Reshaping a minibinder interface against a DUF7832 protein

A surface that mixes charged helices with an extended, largely nonpolar strand asks a binder to do several kinds of chemistry at once. Charges need partners, backbone groups need hydrogen bonds, and greasy side chains need cover from water. The target here, a DUF7832 domain-containing protein from Gammaproteobacteria, presents such a site.

Target sequence: MMSEVYATVQFGREQDNTQLLGVIVAFLASRDLLDNVLVARHGSAVARLKMQDLKGAEFLTTVLDGELCAEHCNDLGRAFCKANLQGEAGAELAAMVADSQVQDWQLFDELLPKMSQSLRALAAPKRGLKQLAAKVLQFPTRKR

The starting design, a minibinder of 63 residues: GPPLPEILAVEAVFYPRSGWWEVDFELSNDEEIPVIYNLDGLSDEEAEEYGKELLYKYLEAEQ

The predicted pose of the binder on its target:
């Protein structure tokens, strides 16, 4: 049985999804949502990604062979990918990326509150609310 | 007013290039609240404590 493919890297100005997928993969690594066997096999690359020394798009293309699949994720990671690469939430994140004027780790910072909100909403279904929107409290950046 | 919810679990995550701490709280009222802030030089334990301070200030203001 083939693993479900959540996204395949596409390059080019009109179809380029490398920024969105790079941010998603970086978040998966940072929150320990990758499959344990994958992490063990590619420990150095995963460590660099978590330290933000390797971009998510580079990890996706070099370690995952350009495809983000269910087998790359643990159970919560699979739920996160479905929620954030498909359907209404996926369209919302894609729109945020399309509207953004930054790339790579600055883009990650812009999307972080939304990704964290989505993850916590998924982690809480046992309490009788399957789609509870988590509150995210974000305090000012160090700009000042 | 009603008593503030109790913290049932806490987990801190640091994003080193971004400089963000994220401290995820699970509360007794079934809320899941990430608290995200930028403050350098903290241990995980210090980040959890600062995150708790920010969380309680928010919850008290909501009353």
């Amino acid at each position: 049985m083939m693993s479900e493919v959540y996204a395949t890297v596409q390059f080019g100005r009109e179809q380029d999804n490398t920024q969105l997928l790079g941010v998603i993969v970086a978040f998966l690594a940072s929150r320990d949502l990758l499959d344990n066997v994958l992490v063990a096999r590619h420990g150095s690359a995963v460590a660099r990604l978590k330290m933000q020394d390797l971009k998510g798009a580079e990890f996706l293309t070099t370690v995952l062979d350009g495809e983000l699949c269910a087998e790359h994720c643990n159970d919560l990671g699979r739920a996160f990918c479905k929620a954030n690469l498909q359907g209404e939430a996926g369209a919302e994140l894609a729109a945020m990326v399309a509207d953004s004027q930054v790339q790579d780790w600055q883009l990650f910072d812009e999307l972080l509150p939304k990704m964290s909100q989505s993850l916590r909403a998924l982690a809480a279904p046992k309490r009788g609310l399957k789609q509870l929107a988590a509150k995210v409290l974000q305090f000012p950046t160090r700009k000042r | 007013g009603p008593p503030l919810p109790e913290i049932l679990a806490v987990e801190a995550v640091f994003y080193p290039r971004s400089g963000w701490w994220e401290v995820d709280f699970e509360l007794s009222n079934d809320e899941e609240i990430p608290v995200i802030y930028n403050l350098d030089g903290l241990s995980d334990e210090e980040a959890e404590e600062y995150g708790k301070e920010l969380l309680y200030k928010y919850l008290e203001a909501e009353q």

All structures and binding effects described here are computed, and none has been measured.

The binder's first two strands face target helices bearing R31, L112, S116 and R120, and the loop between these strands reaches target M51 and Q52. Its third strand runs alongside the target strand from K135 to F139. Each round tests one or more replacements in the current lead, which at first is the starting design.

1. D24Y, in the binder's second strand, is expected to give a much weaker binder. The aspartate forms a salt bridge with target R31 and rests against target R120. Tyrosine removes the negative charge and puts a bulky ring beside these arginines, either of which could be costly. The variant cannot be placed reliably on the target, so its new contacts are unknown. The starting design remains the current lead.

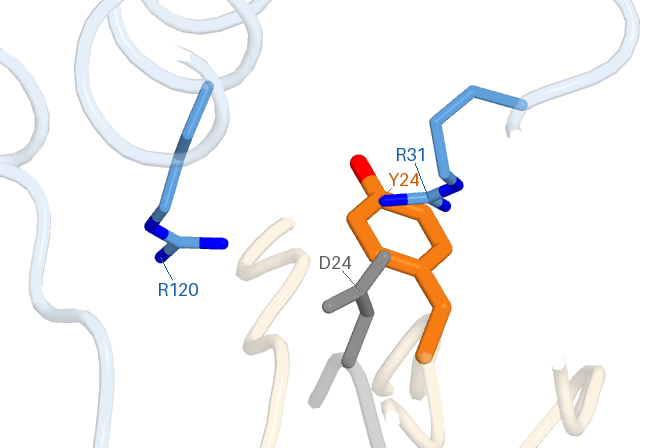
D24Y is shown near target R31 and R120, with the old side chain in gray, the new one in orange and target residues in blue. These views use one predicted model apiece and draw its polar contacts as dashes; a bond that most other predictions lack is treated as absent in the text.

2. With I36F, in the third strand, the design is expected to be a stronger binder. The isoleucine touches target P113, V136 and Q138, while its backbone hydrogen bonds to target L137 and F139. Phenylalanine keeps all of this and also reaches target L112 and S116. The larger ring probably fills the space between the target's helix and strand more completely. This variant becomes the current lead.

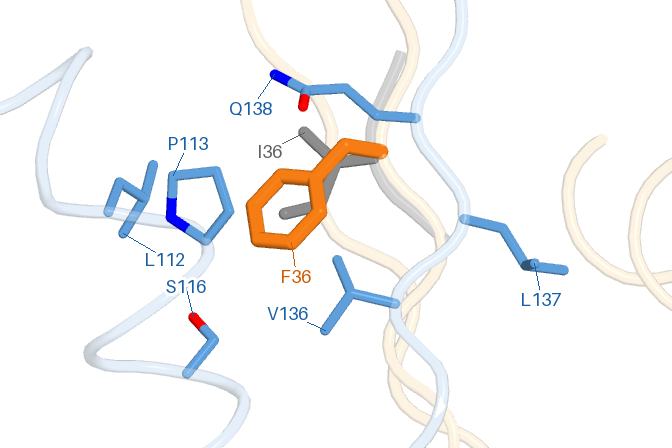
I36F is shown among target L112, P113, S116, V136, L137 and Q138.

3. I33T, also in the third strand, yields what is expected to be a weaker binder. Both side chains touch target L137, but threonine is smaller and carries a hydroxyl, which likely makes it a poorer partner for leucine. Nearby, binder F25 gains a backbone hydrogen bond to target R120, while binder P34 loses contact with target S116 and R120. The isoleucine stays.

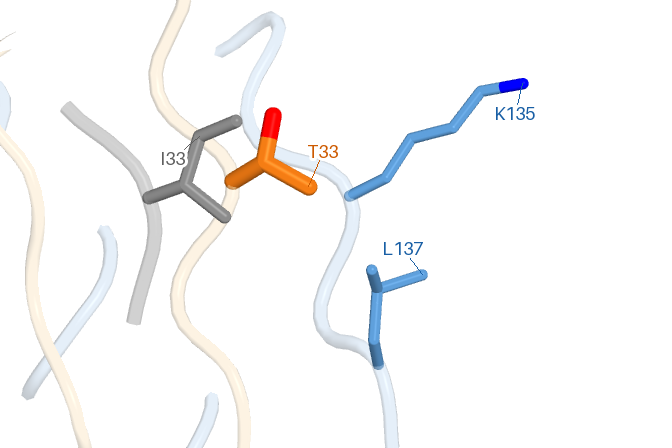
I33T is shown beside target K135 and L137.

4. The variant carrying E22D, in the second strand, is expected to be a far weaker binder. The glutamate makes a salt bridge with target R31 and a hydrogen bond to target S116. Aspartate has the same charge but is one methylene shorter, so reach appears to matter here. No dependable model of the complex emerges to confirm this, and the replacement is dropped.

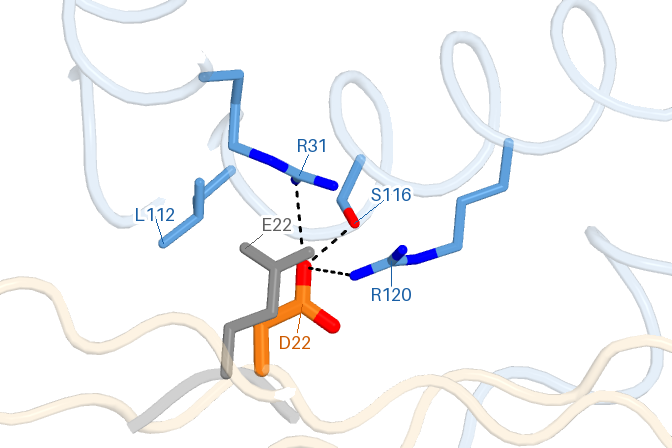
E22D is shown with target R31, L112, S116 and R120.

5. R17A, in the loop between the first two strands, is expected to make a much weaker binder. The arginine lies against target Q52 and W105 and forms a backbone hydrogen bond to that glutamine. Alanine still touches Q52 but loses both the bond and the tryptophan contact. Arginine's long chain and flat, charged tip suit aromatic neighbors, which may explain the cost. New links from binder D24 to target R120 and from binder N38 to target T141 do not compensate, so the arginine is retained.

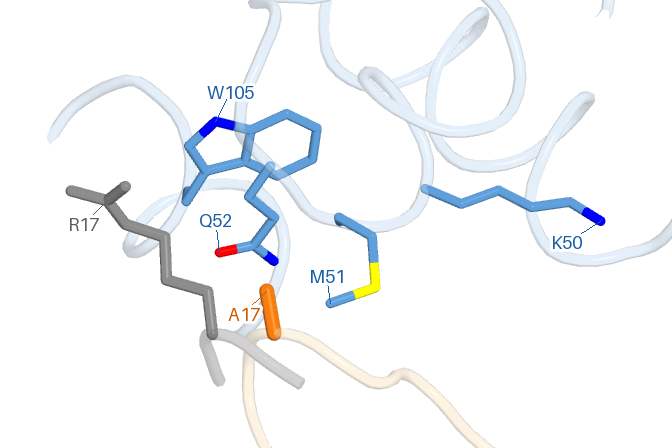
R17A is shown near target K50, M51, Q52 and W105.

6. After N38G, at the end of the third strand, the design is expected to be a far weaker binder. The asparagine only grazes target F139 and R142, and glycine is similarly marginal near target P140, T141 and R142, so the local contacts do not explain the loss. Glycine's flexibility may loosen the strand, and binder D30 and P34 do lose contacts farther along it. The current lead is unchanged.

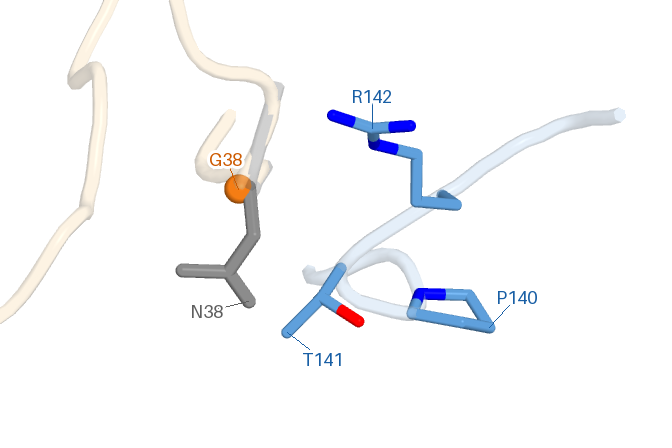
N38G is shown alongside target P140, T141 and R142.

7. P16L, in the loop after the first strand, is expected to produce a much weaker binder. The proline nestles against target M51 and Q52. Leucine gives up that fit and instead makes a backbone hydrogen bond to Q52. Because its ring restricts the backbone, proline may hold this loop in a shape that matches the target. It stays in place.

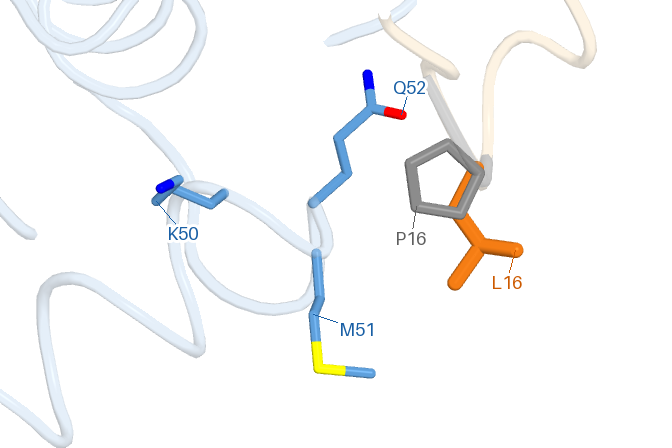
P16L is shown with target K50, M51 and Q52.

8. D30Q, at the start of the third strand, leaves predicted binding about the same. The aspartate touches target P125 and forms a salt bridge with target R127, whereas glutamine only brushes target R127 and L129. A salt bridge to a loop can be worth little when water competes for both charges, and this one seems dispensable. The replacement is not carried forward.

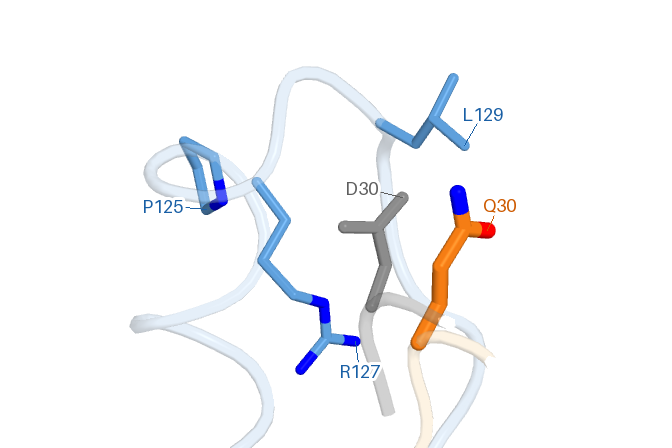
D30Q is shown near target P125, R127 and L129.

9. With P16K, a far weaker binder is expected. Like leucine in round 7, lysine forms a backbone hydrogen bond to target Q52 but loses the proline's close fit against target M51 and Q52. A nonpolar and a charged side chain thus fare alike, which suggests that the cost lies in losing proline's shape and rigidity. The current lead keeps its proline.

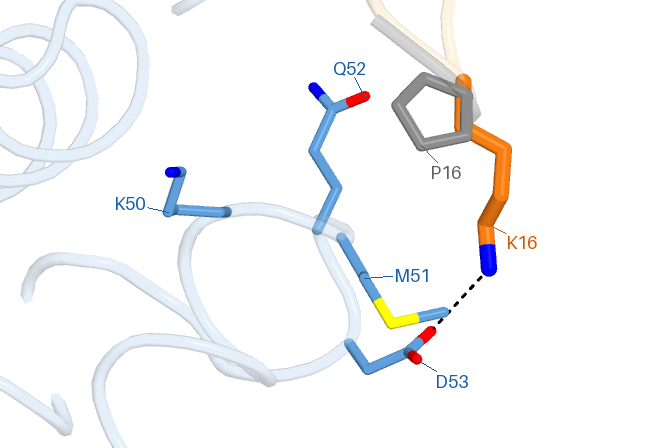
P16K is shown beside target K50, M51, Q52 and D53.

10. W20Y/I33L, spanning the second and third strands, is expected to give a much weaker binder. In the current lead, the tryptophan lies against target Q138 and P140, while the smaller tyrosine meets target D109 instead. Leucine at binder position 33 still touches target L137, although it lacks the beta branching that favors strands. Losing the tryptophan's broad surface is a plausible cause, but this round cannot separate the two replacements. Neither is kept.

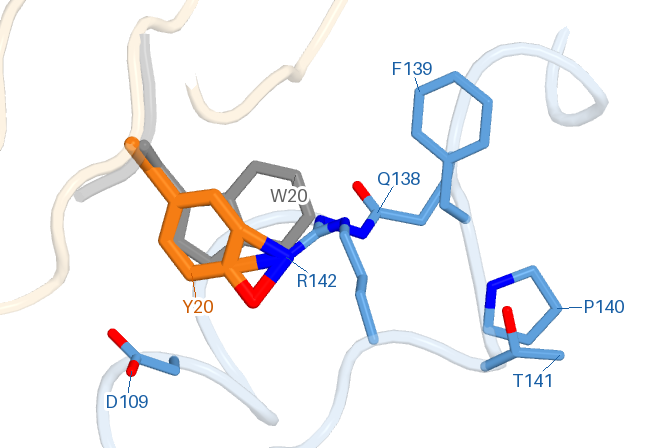
W20Y is shown with target D109 and the stretch from Q138 to R142.

11. The design with E26L, in the second strand, is expected to be a weaker binder. The glutamate pairs with target R127 in the starting model but only skims target R120 in the current lead, and leucine finds no lasting contact. Direct contacts therefore explain little. Removing a negative charge near a basic patch, or exposing a greasy side chain to water, could be responsible. The glutamate remains.

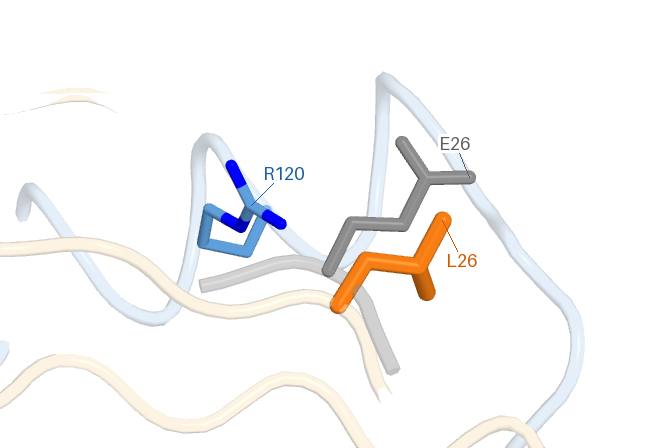
E26L is shown near target R120.

12. D40R, in the loop after the third strand, is expected to make the binder neither stronger nor weaker. Neither residue makes a sustained contact with the target, which probably explains why a charge reversal is tolerated. Binder S18 loses hydrogen bonds to target Q52 and D109, and binder P34 parts from target S116, so not every modelled contact seems to carry weight. The current lead stands.

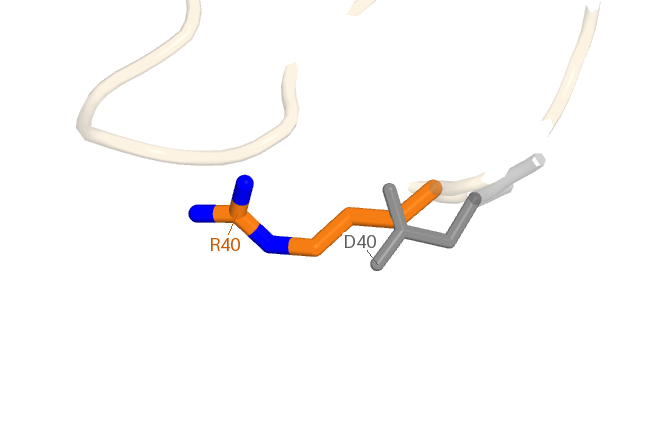
D40R is shown with no target residue close enough to be drawn.

13. E32I, in the third strand, is expected to result in a weaker binder. The glutamate forms a salt bridge with target R120 and touches target A124. Isoleucine stays against R120 and makes a backbone hydrogen bond to it, but loses the charge pairing and the alanine contact. In this setting, the new interactions apparently do not repay what is lost, and the replacement is set aside.

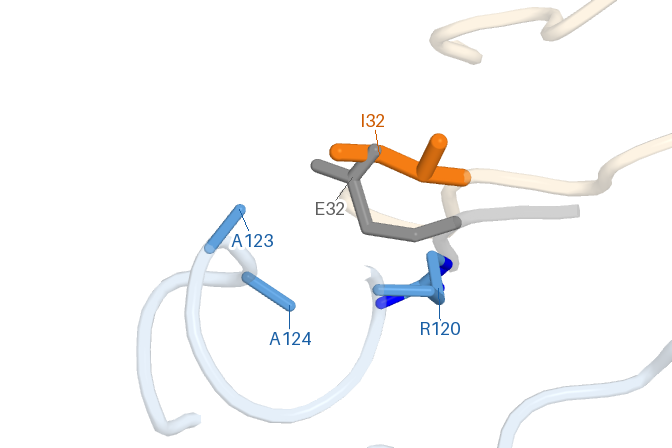
E32I is shown with target R120, A123 and A124.

14. With P34I, in the middle of the third strand, a stronger binder is expected. The proline touches target S116, R120 and V136 and pairs its backbone with target L137. Isoleucine keeps these contacts, reaches target A134 and adds a backbone hydrogen bond with target K135. Binder E32 also gains contact with A134 and backbone pairing with K135. Proline has no amide hydrogen to donate, so replacing it probably lets the two strands zip further together. This variant, which also carries I36F, becomes the current lead.

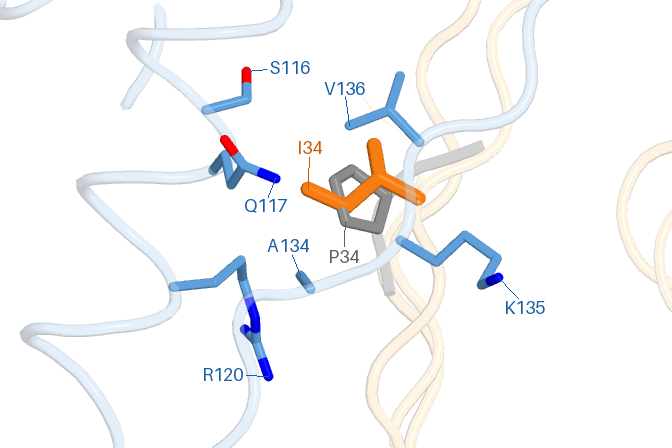
P34I is shown among target S116, Q117, R120, A134, K135 and V136.

15. V13F/E32I, in the first and third strands, is expected to be a stronger binder than the current lead. Phenylalanine lies against target R31, as valine does, but offers the arginine an aromatic face. Isoleucine keeps the contact with target A134 and the backbone pairing with target K135, and rests against target R120 without a salt bridge. Binder E11 and D24 now form salt bridges with that arginine instead. The contrast with round 13 could reflect V13F, the longer strand pairing that came with P34I, or both, so neither new replacement can take sole credit. Both enter the current lead.

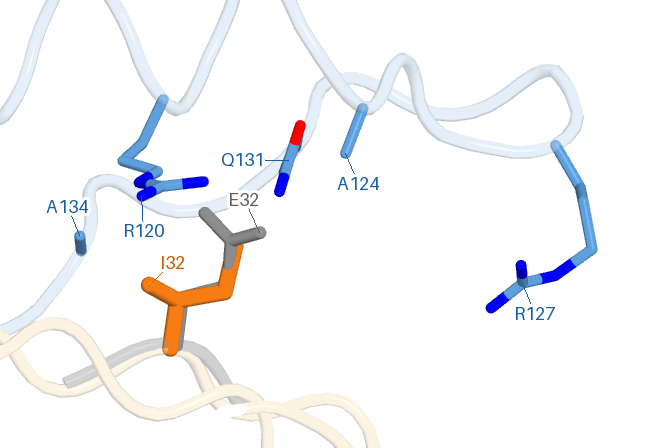
E32I is shown near target R120, A124, R127, Q131 and A134.

16. D30G/I32V, both in the third strand, is expected to give a binder of about equal strength. The aspartate by now makes only glancing contact with target R127, and glycine has no steady partner, consistent with the tolerance seen in round 8. Valine preserves the isoleucine's contacts with target R120 and A134 and its backbone pairing with target K135. A smaller branched side chain seems sufficient, at least in this combination. The pair is not adopted.

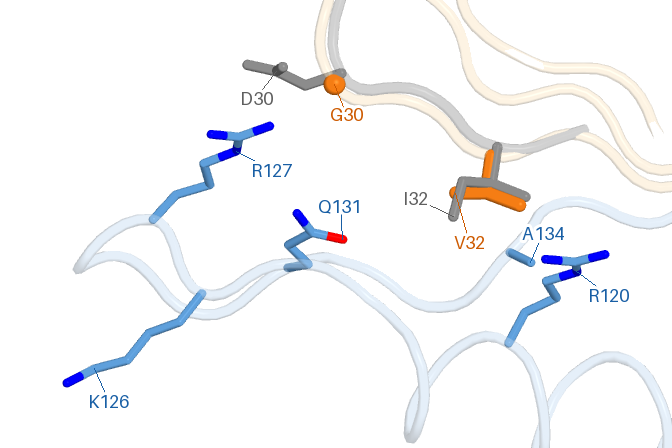
D30G and I32V are shown with target R120, K126, R127, Q131 and A134.

The best design overall comes from round 15 and carries V13F/E32I/P34I/I36F. It is expected to be a far stronger binder than the starting design, and its interface is predicted with confidence.

Final sequence: GPPLPEILAVEAFFYPRSGWWEVDFELSNDEIIIVFYNLDGLSDEEAEEYGKELLYKYLEAEQ

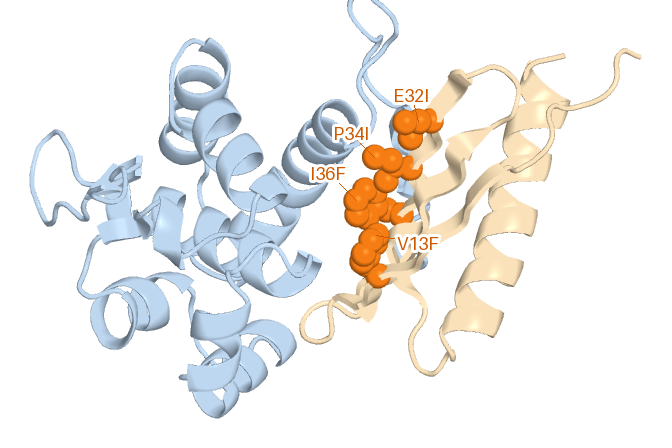
The whole final complex is shown with the target in pale blue, the binder in pale orange and the side chains that differ from the start as orange spheres.

For this target, the predictions favor a binder strand that pairs with the target backbone from K135 to F139 and presents nonpolar side chains along the way. That means isoleucine at binder positions 33 and 34, and phenylalanine at 36 to span the target's helix and strand. Isoleucine or valine suits binder position 32 in designs that also carry F13 and I34, although isoleucine is disfavored without them. Threonine at 33, proline at 34 and glycine at 38 are best avoided.

Opposite target R31 and R120, the predictions favor an acidic patch, with the full reach of glutamate at binder position 22 and aspartate at 24, joined in the final model by binder E11. Binder E26 is preferred to leucine despite making little contact. Near target M51, Q52 and W105, the binder loop fares best with its rigid P16 and long R17, and binder W20 is prudently kept, though it is never tested alone. Binder positions 30 and 40 appear tolerant, but the replacements tried there bring no predicted gain.